Side-chain substitutions at a nanobody interface with a TfoX domain protein

The surface covered by the nanobody consisted of several short helical stretches and the loops beside them, among them a loop rich in aspartate and a segment of glycine and methionine. It belonged to a bacterial TfoX N-terminal domain-containing protein. All structures and outcomes described here were computed predictions, and binding was never measured.

Target sequence: MNPSFASAIAPLFSDGDARCMGGMGVMLRDFVYMADPAGDDVYADHANARHVLARLKGQETPRMPPGGTPWADEKIALFEAWMRAWQP

Starting nanobody sequence: QWQLVESGGGLVQAGGSLRLSCTASGFTSSEAVVGWYRQTAGNEREWVAWIKHGDITGYADSVKGRFTISRDNAKNTVYLQMNSLKPEDTAVYYCAAKEGRPTAGFPRYYWGQGTPVTVSS

This is the structural model for those sequences.
């Protein structure tokens, strides 16, 4: 079973983090932004989501959540599961 | 500042063709990821096609084989050639750009104003 972005993923981000990142143009709770298939110079496809994941895992800086407690493995796994099918 | 202006939309019969243009200013489009999106009333925008450095491209399944994204670096312009148009391709088409290699922060999308396309049966 593939998790839905709206019901399973968007709620993983706090209201504060979503608003803060949205002010910088990172639309954490916007399906079109997060599931965008476009790559960039770093990732071949779905670059927006892959940068978010890398920041959540501490593989890119600055780490997400900013200044906060790293996500538990279960949250990361849920995000990764969503990335297998990009379900709205 | 980064700006994008779309043009080339209009009314066309099913089976026809249109070429949309997205002219960039304030940045070099070949160093950006540029994409085309479309939106119908009451729905979210949907991704259509993108192009990045090295003319690497991607397409939505619904447009593969019919639409071609390309770039003219001399004109700082990205094109969407739309062939074999269907009524379901009717939408407002937007181009958007972001940095190809984001620096310390996440890249921000910059959007054009949109150009309407109507495909009649």

Residues were numbered sequentially along each chain, without an antibody numbering scheme. In the starting model, the nanobody's framework and first two binding loops, CDR1 and CDR2, lay along target residues Val32 to Asp41, while the third loop, CDR3, also reached Gly25, Asn48 and Arg55. Each design was made from, and compared with, the best sequence up to that point, called the template.

The first design changed Gly100 to His in CDR3, where the glycine made a backbone-to-backbone hydrogen bond with target Asp41. It ranked lower than the template. The model could not place this nanobody reliably, although so close a backbone approach may have left little room for a side chain.

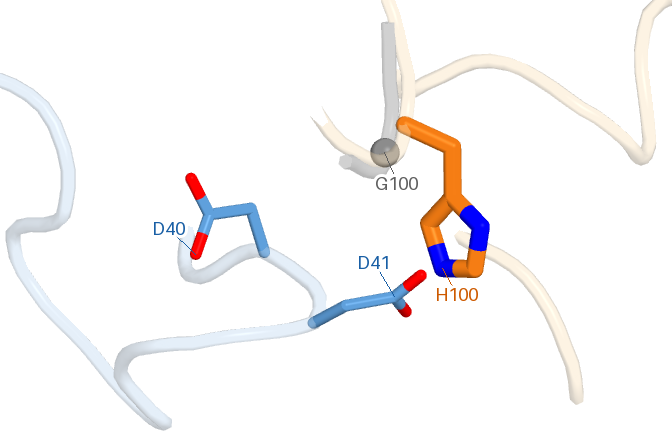
Gly100 to His beside target Asp40 and Asp41, with the old residue in gray, the new in orange and target residues in blue. The close-ups each come from a single predicted structure, whose polar contacts are dashed; only those that persist from model to model count as bonds in the text.

In CDR2, His53 to Arg replaced a residue that only grazed target Asp41. The result was a predicted gain, and this design became the template. Arg53 formed a salt bridge with Asp41, probably because arginine is longer and more consistently charged than histidine. Nearby, nanobody Trp50 and Lys52 gained packing against target Pro37 and Gly39, respectively.

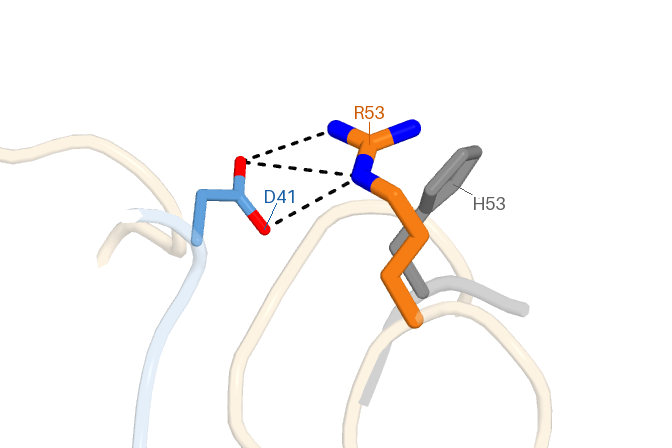
His53 to Arg, shown with target Asp41.

Pro102 to Gln altered a CDR3 residue that rested against target His51. The design ranked higher and was carried forward. Glutamine kept that contact and also reached target Glu60, while the backbone of nanobody Arg101 gained a hydrogen bond to Asp41. The longer side chain and freer backbone may both have contributed.

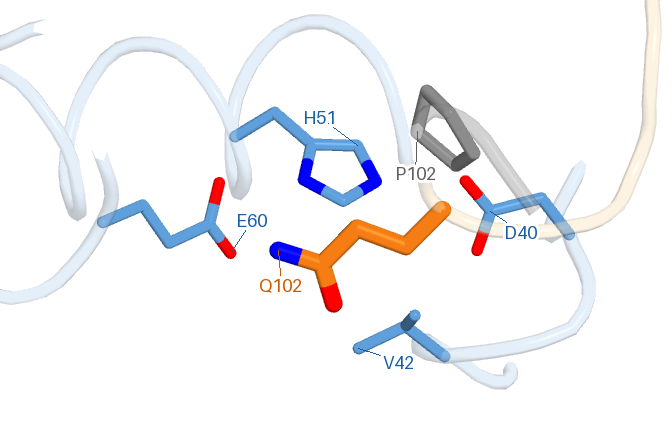
Pro102 to Gln among target Asp40, Val42, His51 and Glu60.

Val33 to Ile added one carbon to a CDR1 side chain packed against target Asp40. This was predicted to destabilize the complex severely. No dependable arrangement of the two proteins emerged, so crowding against the acidic loop remained only a possible explanation.

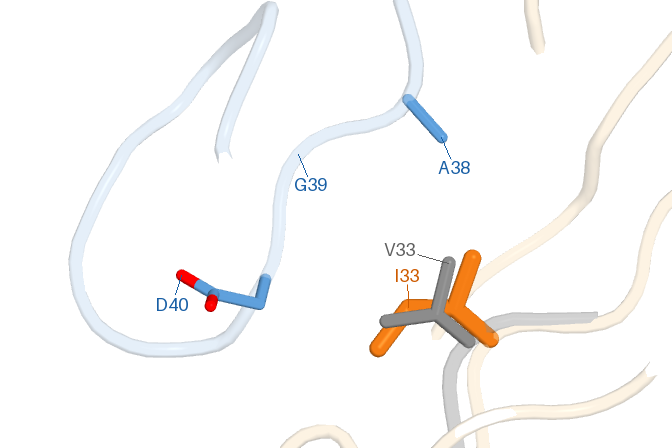
Val33 to Ile next to target Ala38, Gly39 and Asp40.

Pro107 to Asn changed a CDR3 position that had no persistent contact with the target. It ranked higher and became the template. Asn107 lightly touched target Met24, Gly25, Tyr33, Asp40 and Asn48, while nanobody Phe106 lost its packing against Met21, Val26 and Arg55. An amide may have suited these partly polar surroundings, but such faint contacts did not clearly explain the gain.

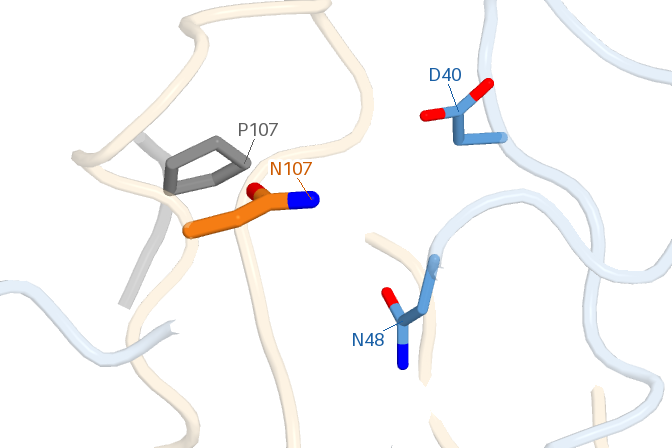
Pro107 to Asn with target Asp40 and Asn48.

At the base of CDR3, Lys98 to Arg replaced a hydrogen-bond partner of target Asn48. A large predicted loss followed. Arg98 formed a salt bridge with target Asp36 instead, and although some packing was gained elsewhere, framework Trp47 lost contact with target Phe31, Val32 and Ala35. The new charge pair apparently did not repay those losses.

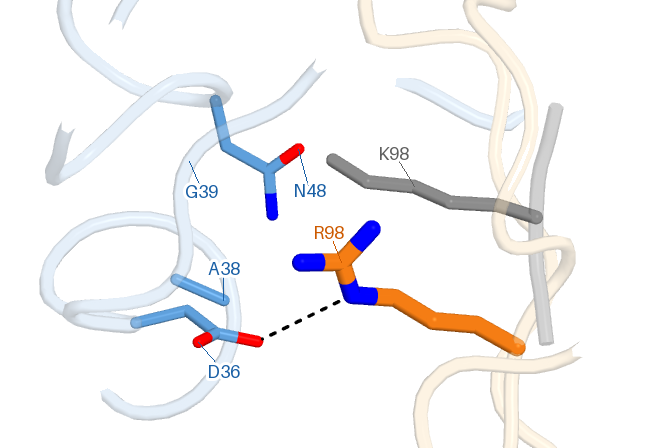
Lys98 to Arg near target Asp36, Ala38, Gly39 and Asn48.

The next design combined Gln102 to Lys, Arg108 to Leu and Tyr109 to His. In the template, Gln102 lay against target Val42 and His51, Arg108 hydrogen-bonded to the Gly23 backbone, and Tyr109 packed against Tyr33 while bonding to Asp36 and Asn48. The combination ranked far lower. Its binding geometry was uncertain, and no single substitution could be held responsible.

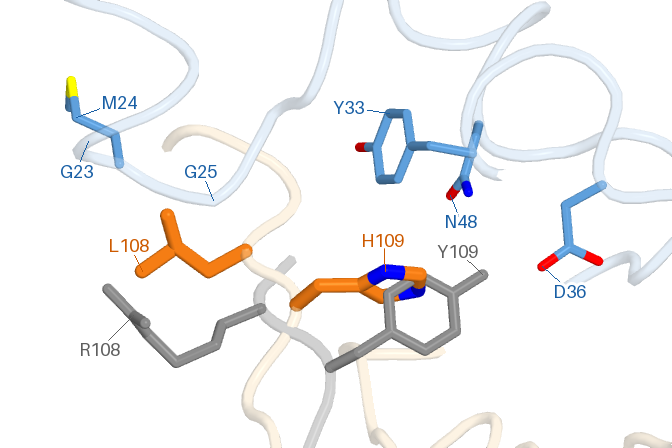
Tyr109 to His and Arg108 to Leu, with target Gly23 to Gly25, Tyr33, Asp36 and Asn48.

Arg108 to Pro was then made alone, removing the side chain that bonded to the backbone of target Gly23. The predicted loss was large. The model settled on no trustworthy placement, and either the missing bond or proline's restricted backbone could have disturbed this version of CDR3.

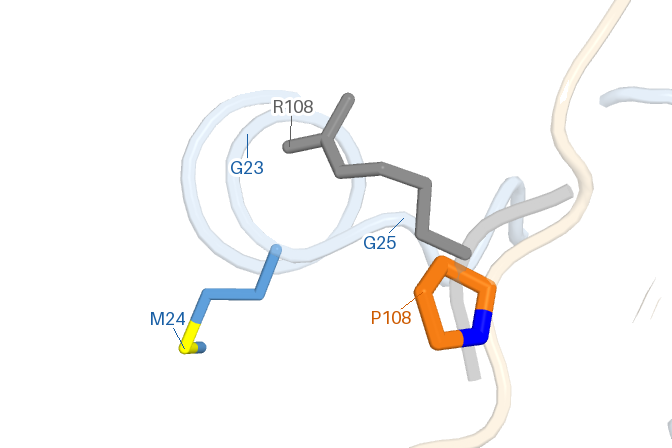
Arg108 to Pro beside target Gly23, Met24 and Gly25.

Val33 to Ile, Lys98 to Arg and Phe106 to Tyr were introduced together, at residues that respectively packed against target Asp40, bonded to Asn48 and brushed Met24. The design ranked far below the template. Ile33 still met Asp40 and Tyr106 packed against Met24 and Pro62, but Arg98 made only glancing contacts. Nanobody Trp47 again lost target Phe31, Val32 and Ala35, a plausible cost of the combination.

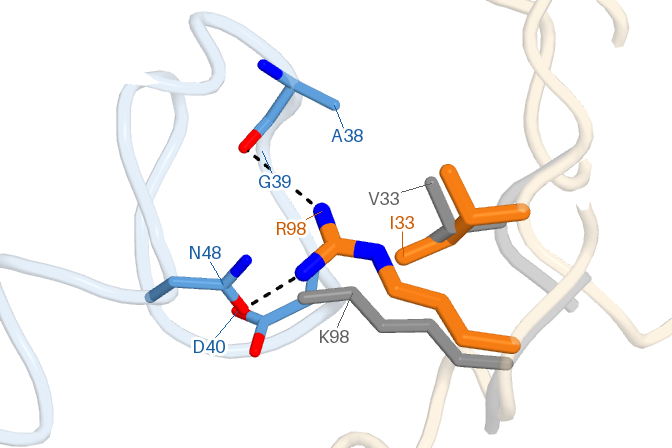
Val33 to Ile and Lys98 to Arg, with target Ala38, Gly39, Asp40 and Asn48.

Glu99 to Ser shortened a CDR3 residue that had no lasting target contact. It was predicted to destabilize the complex. Serine did not engage the target either, yet the same Trp47 packing disappeared, which suggested that the glutamate helped indirectly, perhaps by shaping the loop.

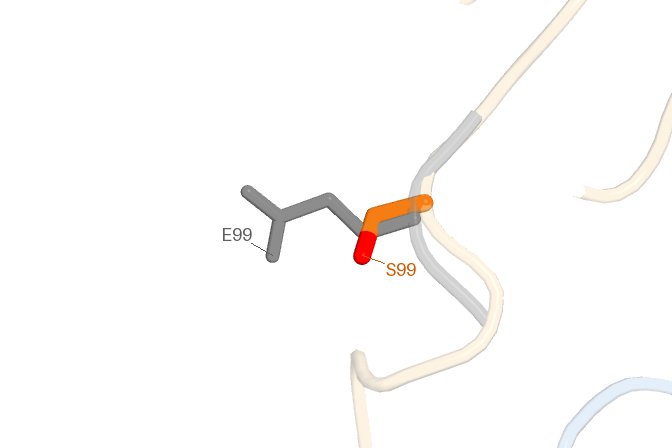
Glu99 to Ser, with no target residue near enough to be drawn.

Another design joined Lys98 to Arg, Gln102 to Pro and Arg108 to Pro. Lys98 had bonded to target Asn48, Gln102 had touched Val42 and His51, and Arg108 had bonded to Gly23. This design ranked higher, and all three substitutions entered the template. Arg98 now both paired with Asp36 and bonded to Asn48, Pro102 rested on His51, and Pro108 skimmed Met24 and Gly25. Nanobody Arg101 gained packing against target Val42, and the Gly105 backbone bonded to target Arg55. Since Arg98 and Pro108 had each been strongly unfavorable alone, the substitutions probably supported a loop shape that depended on their combination.

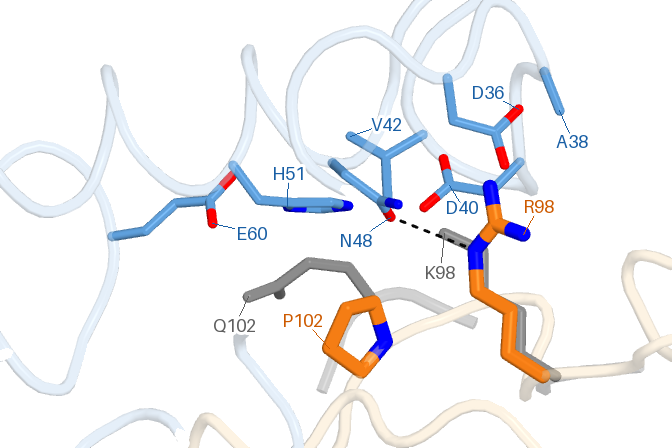
Gln102 to Pro and Lys98 to Arg amid target residues including Asp36, Val42, Asn48 and His51.

Pro102 to Ser exchanged the ring lying on target His51 for a small polar group. It produced a large predicted loss. With no reliable model of the complex, it could only be inferred that this version of the loop depended on proline's rigidity or packing.

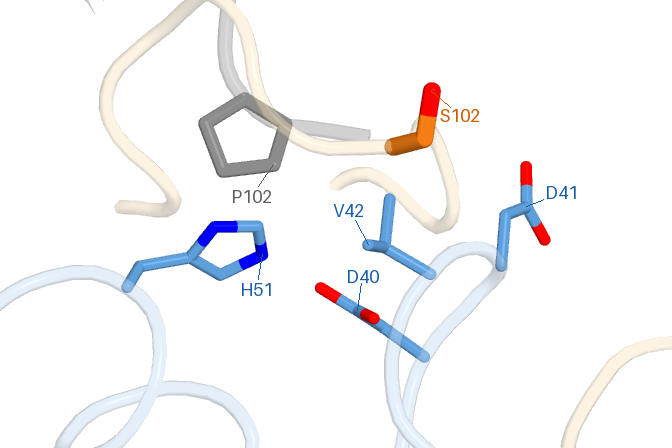
Pro102 to Ser, overlaid on the template's pose, with target Asp40, Asp41, Val42 and His51.

Pro102 to Gly removed the side chain facing target His51 altogether. The design ranked lower. Glycine scarcely reached Asp40, Val42 and His51, and the contacts recently gained by nanobody Arg101 and Gly105 were lost, consistent with a looser loop. The contacts did not explain why glycine cost less than serine.

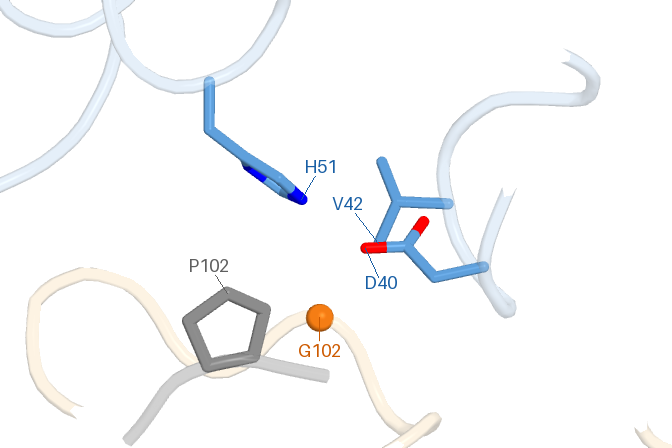
Pro102 to Gly near target Asp40, Val42 and His51.

Pro102 to Tyr put an aromatic ring at the same contact with target His51. This was predicted to destabilize the complex greatly, and the nanobody's position was left unresolved. Tyrosine may have been too bulky, whereas the slimmer, flexible glutamine had been favorable in an earlier template.

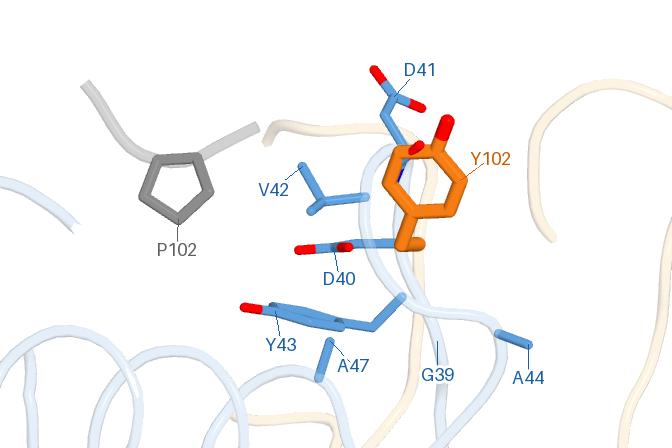
Pro102 to Tyr, overlaid on the template's pose, with target Gly39 to Ala44 and Ala47.

Arg53 to Asn, Phe106 to Ile and Pro108 to Tyr together altered the salt bridge to target Asp41, the packing against Met24 and a light contact with Met24 and Gly25. The design ranked far lower. Tyr108 bonded to the Gly23 and Gly25 backbones, but Asn53 had no stable partner and Ile106 made only marginal contacts. The nanobody shifted, parting its Val33 from target Asp40 and its Tyr37 from Asp36, so a poorer hold on the acidic loop was the likely cause.

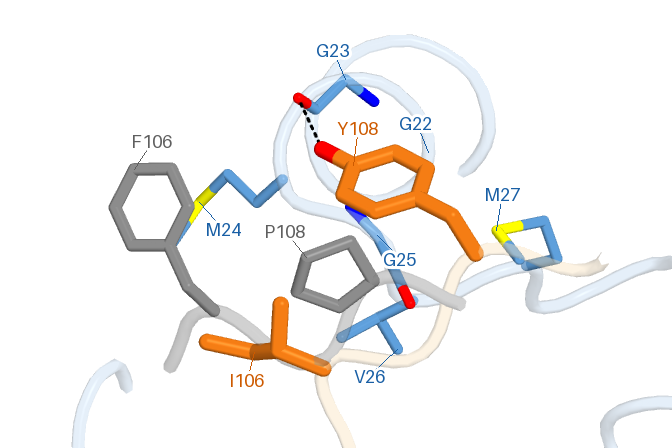
Pro108 to Tyr and Phe106 to Ile along target Gly22 to Met27.

Asn107 to Ile replaced a residue that by now hydrogen-bonded to target Tyr33 and Asn48 and, backbone to backbone, to Met24. A large loss was predicted. Isoleucine made none of these bonds and only grazed Val26 and Tyr33, suggesting that the site called for a polar side chain.

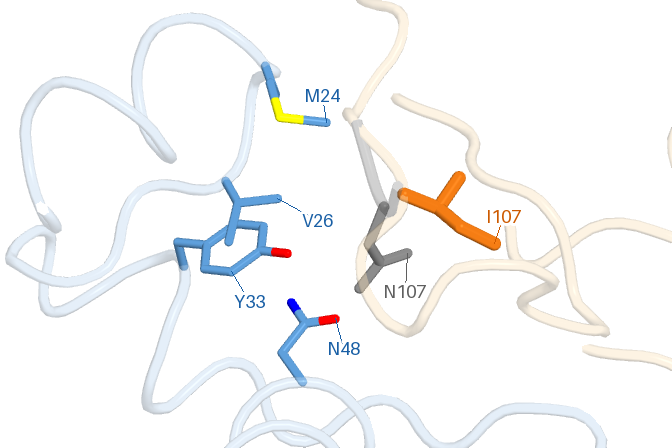
Asn107 to Ile with target Met24, Val26, Tyr33 and Asn48.

Tyr109 to Leu removed a ring that lay against target Tyr33, along with a residue's worth of hydrogen bonding to Asp36 and Asn48. It ranked far lower than the template. Leucine kept no consistent target contact, and nanobody Trp47 lost its hold on target Phe31 and Val32. Hydrophobicity alone apparently could not replace tyrosine's reach and hydroxyl group.

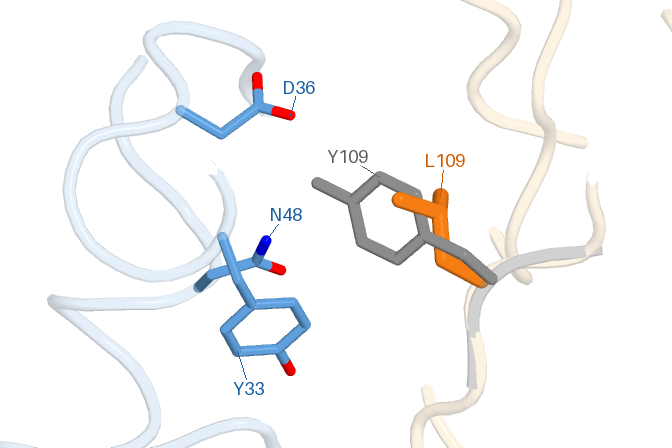
Tyr109 to Leu facing target Tyr33, Asp36 and Asn48.

In CDR2, Lys52 to Gln changed a residue that packed against target Gly39 and Asp40 and bonded to the backbones of Asp40 and Tyr43. The substitution was predicted to destabilize the complex strongly. Glutamine retained only the Asp40 packing, and Trp47 again lost Phe31 and Val32. The shorter, neutral amide probably could not span the backbone carbonyls as lysine had.

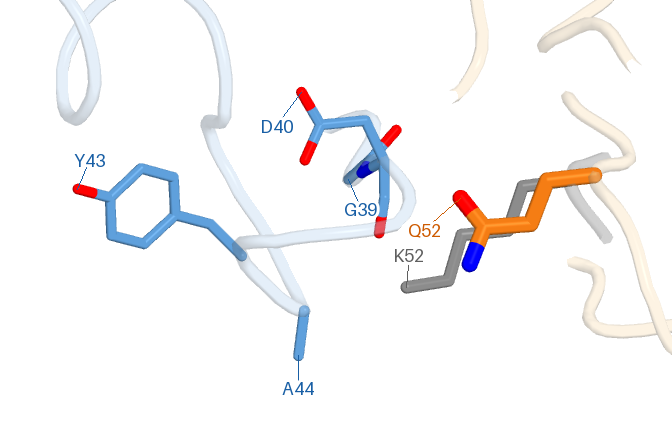
Lys52 to Gln beside target Gly39, Asp40, Tyr43 and Ala44.

Trp50 to Val reduced a CDR2 side chain that covered target Pro37 and Ala38. The design ranked lower. Valine reached only Ala38, and framework Tyr37 and Trp47 lost contacts around target Phe31 and Val32. The broad indole ring probably helped to seat this whole face of the nanobody.

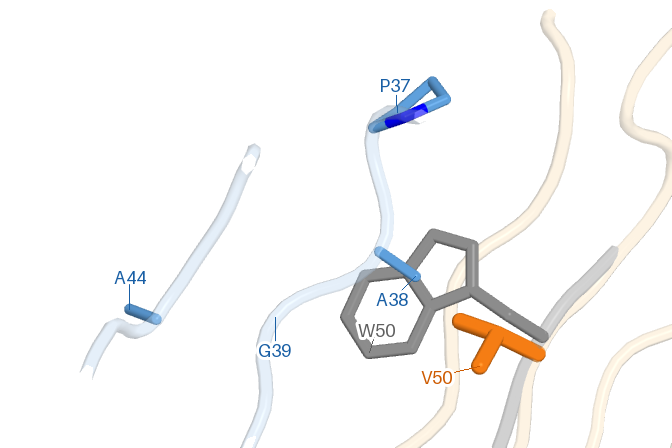
Trp50 to Val with target Pro37, Ala38, Gly39 and Ala44.

The best design overall was therefore the template carrying His53 to Arg, Lys98 to Arg, Pro107 to Asn and Arg108 to Pro, with position 102 returned to its original proline. It ranked far higher than the starting nanobody, and its interface was predicted with confidence.

Final nanobody sequence: QWQLVESGGGLVQAGGSLRLSCTASGFTSSEAVVGWYRQTAGNEREWVAWIKRGDITGYADSVKGRFTISRDNAKNTVYLQMNSLKPEDTAVYYCAAREGRPTAGFNPYYWGQGTPVTVSS

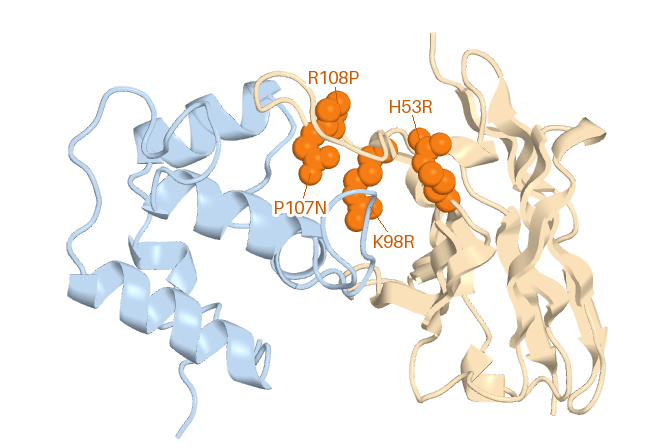
The final complex, with the target in pale blue, the nanobody in pale orange and side chains that differ from the start as orange spheres.

Taken together, the predictions favored a binder that met the target's acidic loop with long, positive side chains: Lys52 at the Asp40 and Tyr43 backbones, Arg53 at Asp41, and Arg98 between Asp36 and Asn48. Arg98 was favored only in company with Pro102 and Pro108. Around target Tyr33 and Asn48, they favored the hydrogen-bonding side chains of Asn107 and Tyr109 over aliphatic ones. Broad aromatic packing completed the interface, with Trp50 over target Pro37 and Ala38 and Trp47 over Phe31, Val32 and Ala35. Trp47 was never substituted, but its contacts receded in many lower-ranked designs.

The predictions argued against enlarging nanobody Val33 to isoleucine or Gly100 to histidine, shrinking Trp50 or Glu99, and placing serine, glycine or tyrosine at position 102. They also favored treating CDR3 as a unit, since substitutions that were costly alone gave a predicted gain as part of a combination.